The target is a Toprim domain-containing protein from Nitrososphaerota: MVEVDQGGVRGSGVKASRRRVDLLDAFMDLVWKLALESRCGTPIIVEGKRDAESLRRLGVRGEIILLRSIRGVRRLFEGREVGRVILLMDLDREGERAMKLVKKSLEGVVGEVDTSYWRRLHAFKSLGFTQIENLHRIPEKILPRNSHP

The starting binder is a nanobody of 126 residues: DVQLVESGGGLVQAGGSLRLSCAASGFTFSKTSMYWGRQAPGKGREWVSGINVNINYAAYASSVKGRFTISRDNAKNTLYLQMNNLKPEDTALYYCVKENDIGFSYTVSPSDLDYWGQGTQVTVSS

Modelled complex:
């Protein structure tokens, strides 16, 4: 049995496509800001190697710290003069628990523990991710191939 | 050796247009993410636009979005910045910026992340 494509013009598809493009633009603006923070020396804490690699592909090139243990991360910052650190755990239940525990552990050790990028990323889950390791795939899944001259 | 040579700057009236060029050599241009930065008199450096080759995406600072267009020509190893509807606040020294290869290191000094050219002056008169 061969499935046959059904052709047609989709008015509602045009509306949905514009909404997805708007969301992608906002996502990439957030990534641009994160990358700028990283370039300026703000460390980012992630769960694992694949998360760091995904951020690298998105242009986040400064210090990325892998969460091996709560105590280990705290000790890494004791004795450092770190004004600000960004936490990016996965956008699932276990990641949320890790966000809370790491933030609490680092209070009093760093100047600011920033969870705002993690919170803002929740608005973009409809673009098809829950794990930091997959963030770099969002532009690949949604954007048609666009060449700039 | 890495070289970045910017050109195309000059004096232009508000509302006018300029196209900046950056001739690049000493690295594999087609595989390297590139940026434009600028520094206005008495201010710090500011990131203007960039092309991320890993995701094939061009990004812009909010202040230039809709007015500036970044592009590249891999056959000519040249990065461009088309600047339209120029304003006096766009007056700055504009730099071509190359991402350095940092491998898989997770700890890198900020000064090692990027290579900056010498810059080309853009002056927008009112």
């Amino acid at each position: 049995m061969v499935e046959v494509d059904q052709g047609g013009v989709r008015g509602s598809g045009v509306k949905a496509s514009r909404r997805r493009v708007d969301l992608l633009d906002a996502f990439m603006d957030l990534v641009w800001k994160l990358a700028l923070e990283s370039r300026c020396g703000t460390p980012i804490i992630v769960e694992g190697k694949r998360d760091a690699e995904s951020l690298r592909r998105l242009g986040v090139r400064g210090e990325i710290i892998l969460l091996r243990s709560i105590r280990g991360v705290r000790r890494l910052f004791e004795g450092r003069e770190v004004g600000r650190v960004i936490l990016l755990m996965d956008l699932d239940r276990e990641g949320e628990r890790a966000m809370k525990l790491v933030k609490k552990s680092l209070e009093g050790v760093v100047g600011e523990v920033d969870t705002s990028y993690w919170r803002r990323l929740h608005a973009f889950k409809s673009l098809g991710f829950t794990q930091i390791e997959n963030l770099h795939r969002i532009p690949e899944k949604i954007l048609p191939r666009n060449s700039h001259p | 050796d890495v070289q970045l040579v910017e050109s195309g700057g000059g004096l232009v009236q508000a509302g006018g247009s300029l196209r900046l060029s950056c001739a690049a050599s000493g690295f594999t241009f087609s595989k390297t993410s590139m940026y434009w930065g600028r520094q206005a008199p008495g201010k710090g450096r500011e990131w203007v636009s960039g092309i991320n080759v890993n995701i094939n995406y061009a990004a812009y600072a909010s202040s230039v979005k809709g007015r500036f267009t970044i592009s590249r020509d891999n056959a000519k190893n040249t990065l461009y910045l088309q600047m339209n509807n120029l304003k006096p606040e766009d007056t700055a020294l504009y730099y071509c910026v190359k991402e350095n290869d940092i491998g898989f290191s997770y700890t890198v000094s900020p000064s090692d992340l990027d290579y900056w050219g010498q810059g080309t002056q853009v002056t927008v008169s009112s």

The site combines hydrophobic helical residues of the target, including Leu24, Met28, Trp32 and Leu36, with the basic side chains of Arg39, Arg56, Arg57 and, in a loop, Arg61. Initially, the nanobody's Tyr35, Trp47 and Ala59 lie against target Trp32, its CDR2 meets target Met28, Arg57 and Leu58, and its CDR3 reaches target Arg39 and Arg61. Numbering is sequential along each chain and follows no antibody scheme.

All structures and binding outcomes here come from computation, not measurement. Each variant is made from, and compared with, the best design so far, called the incumbent.

The first variant carries Thr107Tyr in CDR3, where the threonine only grazes target Glu63. Grafting this substitution onto the incumbent leaves its predicted grip on the target about the same. The tyrosine rests against Glu63, and binder Tyr106 picks up target Leu66, but this added contact apparently contributes little. The starting design is retained.

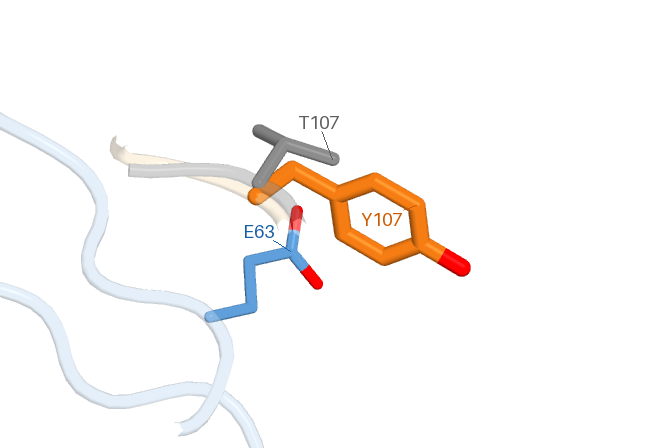
Thr107Tyr is shown beside target Glu63, with the old side chain gray, the new one orange and the target blue. In every panel, a dashed line is a polar contact in that particular model; the text follows the consensus of the predictions, so the two can differ.

The next variant combines Asn56Pro in CDR2 with Asp114Tyr in CDR3. Asn56 has no lasting target contact, while Asp114 forms a salt bridge with target Arg39. Edited in this way, the binder is expected to bind more strongly, and it becomes the incumbent. Pro56 meets target Pro139, and Tyr114 hydrogen-bonds to Arg39 while lying against both it and target Arg61. Binder Phe104 also gains contact with target Arg56, although binder Tyr35 and Glu99 lose their interactions with Arg39. An aromatic ring can cover the flat face of an arginine, which may compensate for the lost salt bridges, but neither substitution can be credited alone.

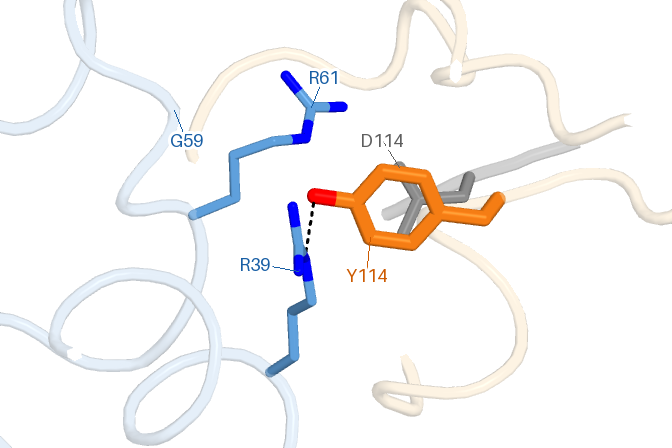
Asp114Tyr is shown with target Arg39, Gly59 and Arg61.

Phe104Leu replaces the CDR3 ring that now rests on target Arg56. With this substitution, the binder is predicted to bind much like the incumbent. Leucine gives up the Arg56 contact and merely brushes target Glu53, suggesting that the ring's packing is worth little here. The substitution is not carried forward.

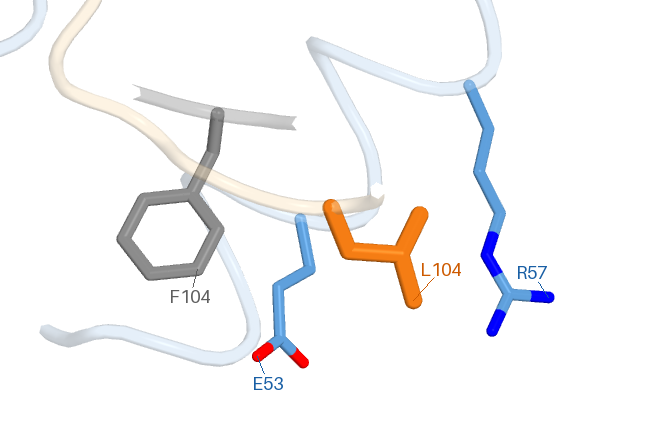
Phe104Leu is shown with target Glu53 and Arg57, the old binder superimposed on the new pose.

Tyr57Glu and Asn100Trp are introduced together. Tyr57 in CDR2 contacts target Leu24, Met28 and Leu143, and Asn100 in CDR3 makes a backbone hydrogen bond to target Arg61. If these substitutions go ahead, the incumbent is predicted to be by far the better binder. The variant has no reliable bound pose from which to read new contacts. A carboxylate would suit the hydrophobic patch poorly, and tryptophan might crowd CDR3, so either could be responsible.

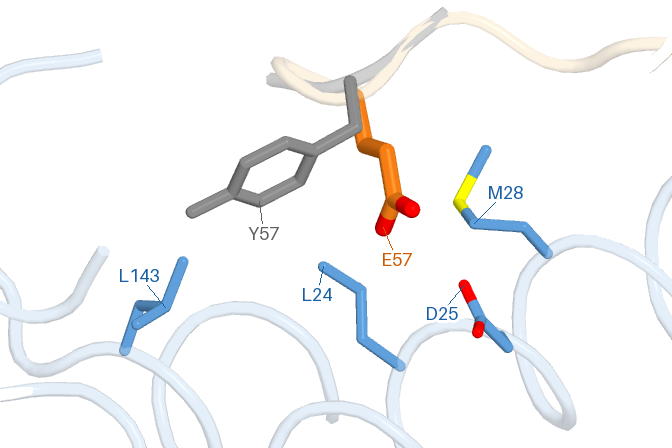
Tyr57Glu is shown on the earlier design's pose, with target Leu24, Asp25, Met28 and Leu143.

Pro56Ile and Tyr57Phe alter adjacent CDR2 residues, the first touching target Pro139 and the second the patch around target Leu24. When introduced into this binder, they severely impair predicted binding. The variant cannot be placed on the target with confidence. Both new side chains are hydrophobic, so that property alone seems insufficient: the loop may need the backbone restraint of proline, the hydroxyl of tyrosine, or both.

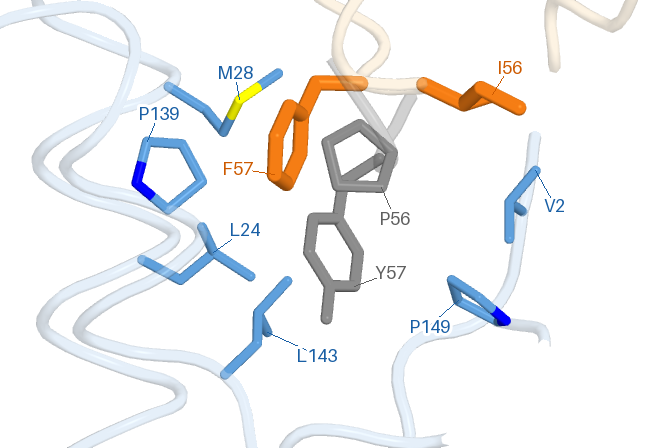
Tyr57Phe and Pro56Ile are shown with target Val2, Leu24, Met28, Pro139, Leu143 and Pro149.

Another variant pairs Asn54Gly in CDR2 with Pro110Gln in CDR3. Asn54 lies against target Arg57 and hydrogen-bonds to its backbone, whereas Pro110 has no consistent target partner. The modelled interaction between the target and this variant suffers greatly, and no dependable pose emerges. Glycine removes a hydrogen-bonding side chain, and both substitutions could make their loops more flexible and thus more costly to order on binding.

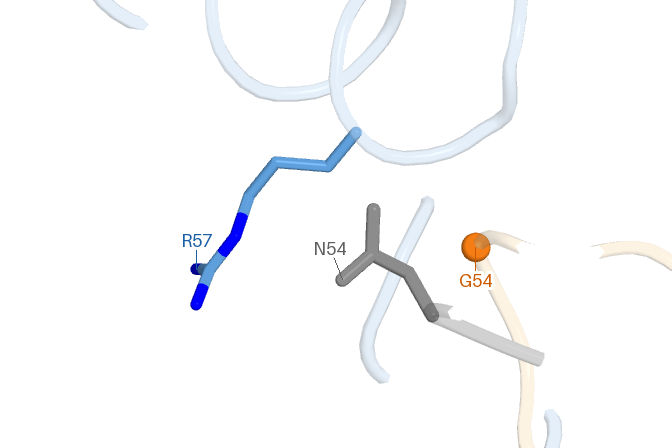
Asn54Gly is shown beside target Arg57.

Phe104Asp and Leu113Ile change CDR3 residues that lie against target Arg56 and Arg61, respectively. Grafting the pair onto the incumbent greatly loosens its predicted grip, leaving the bound arrangement uncertain. An added acid is therefore no guarantee of a gain near arginines. Aspartate may be too polar for a position that tolerates leucine, or the branching of isoleucine close to the backbone may disturb the fit at 113.

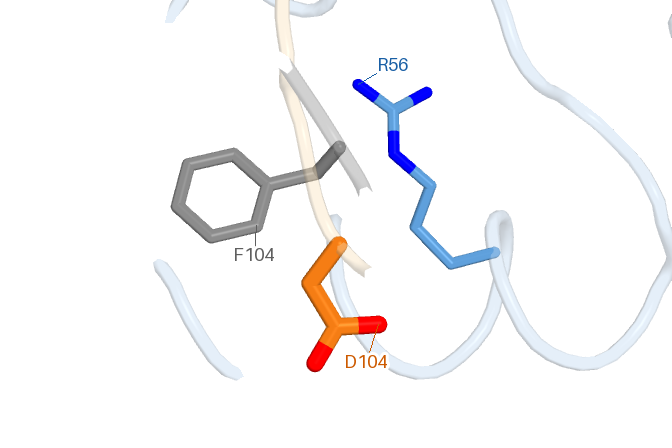
Phe104Asp is shown beside target Arg56.

Asn100Gly, made alone, removes the side chain of a residue whose backbone hydrogen-bonds to target Arg61. So edited, the binder is expected to bind much less strongly. Glycine keeps the same hydrogen bond, so the contacts do not explain the loss. Greater freedom of the CDR3 backbone is one possible cause.

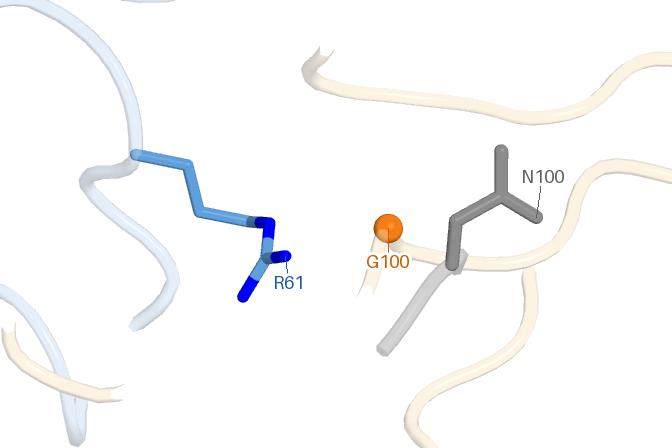
Asn100Gly is shown beside target Arg61.

Glu99Asp shortens by one methylene a CDR3 side chain that lies along target Arg61 and forms a salt bridge with it. This variant is predicted to bind more tightly and becomes the incumbent. Asp99 keeps the salt bridge, and binder Asp101 now forms one with the same arginine. Binder Phe104 gains contact with target Gly62 and Glu63, while binder Asn100 loses its backbone hydrogen bond. The shorter acid probably lets the loop settle with both carboxylates near Arg61, an example of a conservative substitution acting through its neighbours.

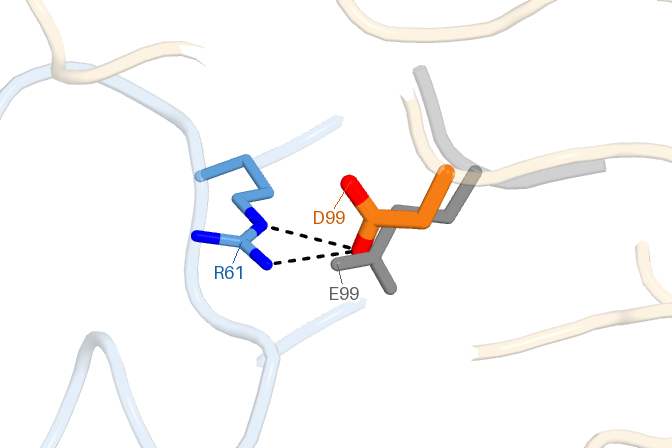
Glu99Asp is shown beside target Arg61.

Thr32Tyr in CDR1 is next combined with Phe104Ile. Thr32 makes no persistent target contact, and Phe104 lies over target Gly62 and Glu63. If these substitutions go ahead, the incumbent is predicted to be outperformed, so both are carried forward. Ile104 still touches Gly62, and its backbone hydrogen-bonds to target Arg56 and to the backbone of target Arg61. Binder Tyr35 gains packing against target Trp32, while binder Tyr106 loses a hydrogen bond to Glu63. Isoleucine favors an extended backbone, which may encourage the new pairing. Tyr32 has no regular target partner, but an indirect contribution cannot be excluded.

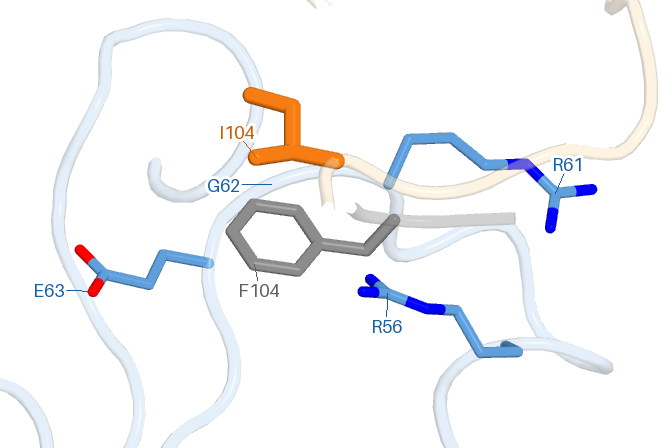
Phe104Ile is shown with target Arg56, Arg61, Gly62 and Glu63.

Asp99Trp puts a large neutral ring in place of an acid paired with target Arg61. When introduced into this binder, it sharply impairs predicted binding. No trustworthy pose is obtained. Tryptophan cannot form the salt bridge that both glutamate and aspartate make here, and its bulk probably disrupts the loop around the arginine.

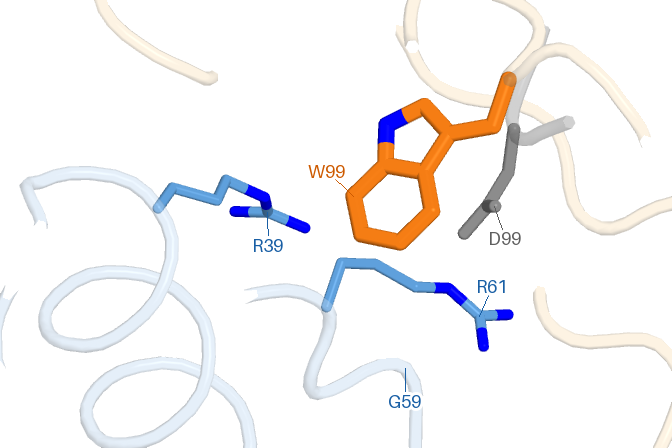
Asp99Trp is shown on the earlier design's pose, with target Arg39, Gly59 and Arg61.

Tyr57Phe is now paired with Asp101Thr. Tyr57 contacts target Leu24 and Leu143, and Asp101 is salt-bridged to target Arg61. The computed interaction with this variant suffers badly, and its position on the target is unresolved. Loss of the charge is a plausible cause. However, both variants containing Tyr57Phe fare poorly, so the missing hydroxyl may also matter, although neither isolates its effect.

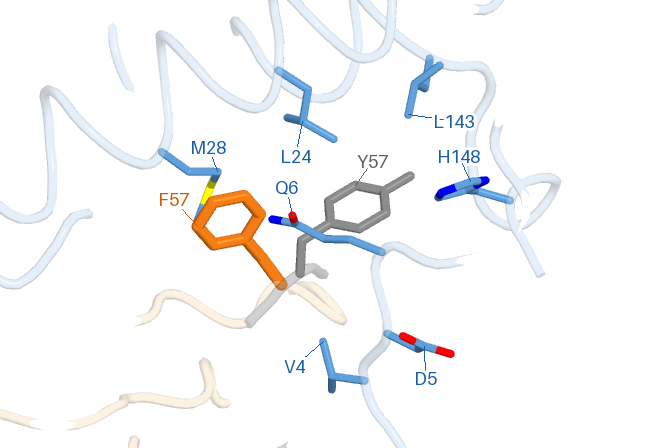
Tyr57Phe is shown on the earlier design's pose, among target residues including Leu24, Met28 and Leu143.

Asn54Ala and Asn100Gly trim two asparagines. Asn54 still touches target Arg57 and bonds to its backbone, while Asn100 no longer holds a stable target contact. Grafting both onto the incumbent loosens its predicted grip by a wide margin, and the new contacts cannot be assigned. Alanine lacks the hydrogen-bonding amide, but Asn100Gly is damaging by itself in an earlier design and could account for the result.

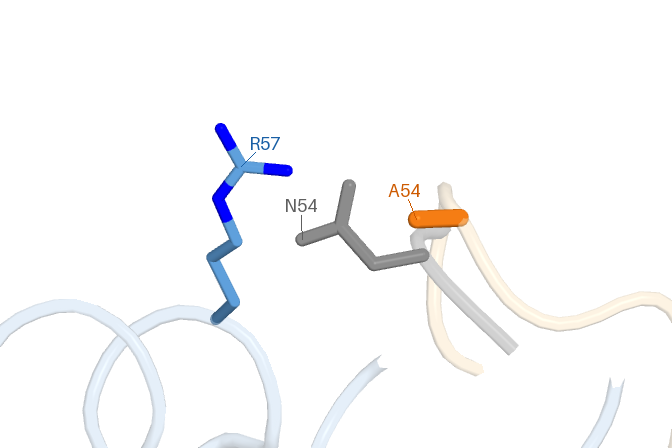
Asn54Ala is shown on the earlier design's pose, beside target Arg57.

Tyr35Phe removes only the hydroxyl from a CDR1 residue that rests against target Trp32. Edited in this way, the binder is expected to bind far less strongly, and it adopts no well-defined pose. The contacts offer no clear explanation, since phenylalanine could pack similarly. The hydroxyl may instead help to organize the nanobody's own binding surface.

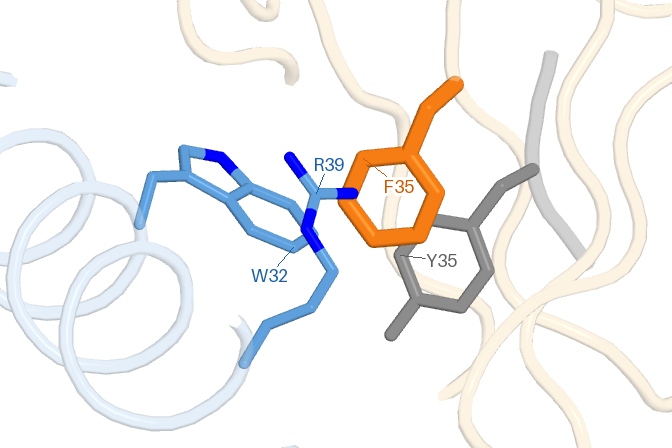
Tyr35Phe is shown with target Trp32 and Arg39.

Leu113Trp enlarges a CDR3 side chain that sits against target Arg61. If this substitution goes ahead, the incumbent is predicted to remain much the better binder. No convincing bound arrangement is found. Tryptophan may be too large for the space beside the arginine, and the poor result of the variant containing Leu113Ile is also consistent with a preference for the shape of leucine.

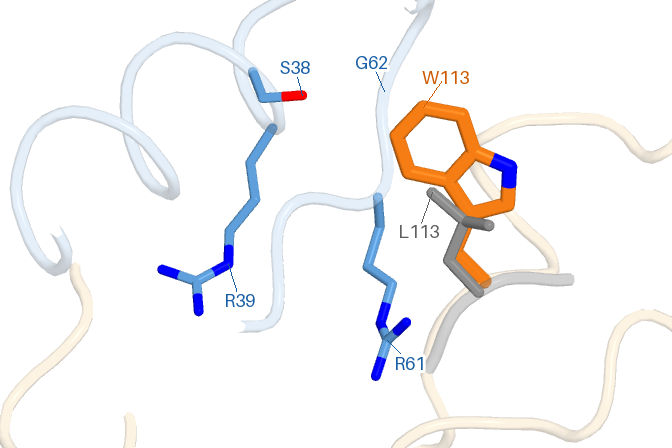
Leu113Trp is shown on the earlier design's pose, with target Ser38, Arg39, Arg61 and Gly62.

The best design overall carries Thr32Tyr, Asn56Pro, Glu99Asp, Phe104Ile and Asp114Tyr. It is predicted to bind far better than the starting nanobody, and its interface is modelled with confidence.

Its sequence is: DVQLVESGGGLVQAGGSLRLSCAASGFTFSKYSMYWGRQAPGKGREWVSGINVNIPYAAYASSVKGRFTISRDNAKNTLYLQMNNLKPEDTALYYCVKDNDIGISYTVSPSDLYYWGQGTQVTVSS

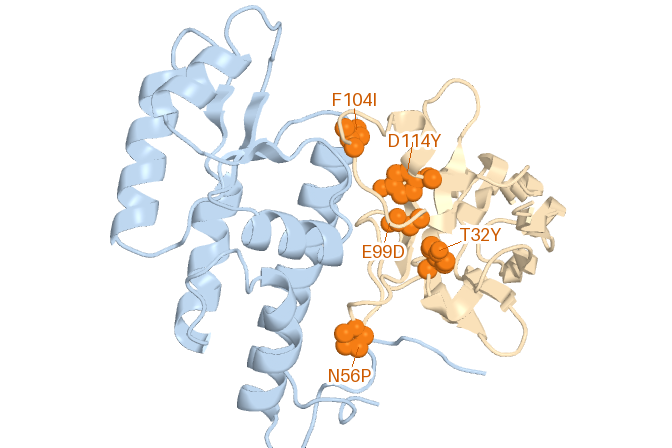
The final complex is shown with the target pale blue, the binder pale orange and the side chains that differ from the start as orange spheres.

The predictions favor a binder that surrounds target Arg61 with both charge and close packing. Short acids at binder positions 99 and 101 supply salt bridges, leucine at 113 lies alongside, and tyrosine at 114 spans target Arg39 and Arg61. At binder position 104, nonpolar side chains are accommodated, with isoleucine accompanying backbone pairing to the target loop.

On the hydrophobic surface, the favored design sets Tyr35 and Trp47 against target Trp32, Ile55 against target Met28 and Leu58, and Tyr57 against target Leu24 and Leu143. Binder Asn52 and Asn54 hydrogen-bond to the target backbone nearby. Single substitutions argue against tryptophan at binder positions 99 and 113, glycine at 100 and loss of the hydroxyl at 35. Paired substitutions suggest, less certainly, that the binder's Asn54, Pro56, Tyr57, Asp101 and Pro110 are also best preserved.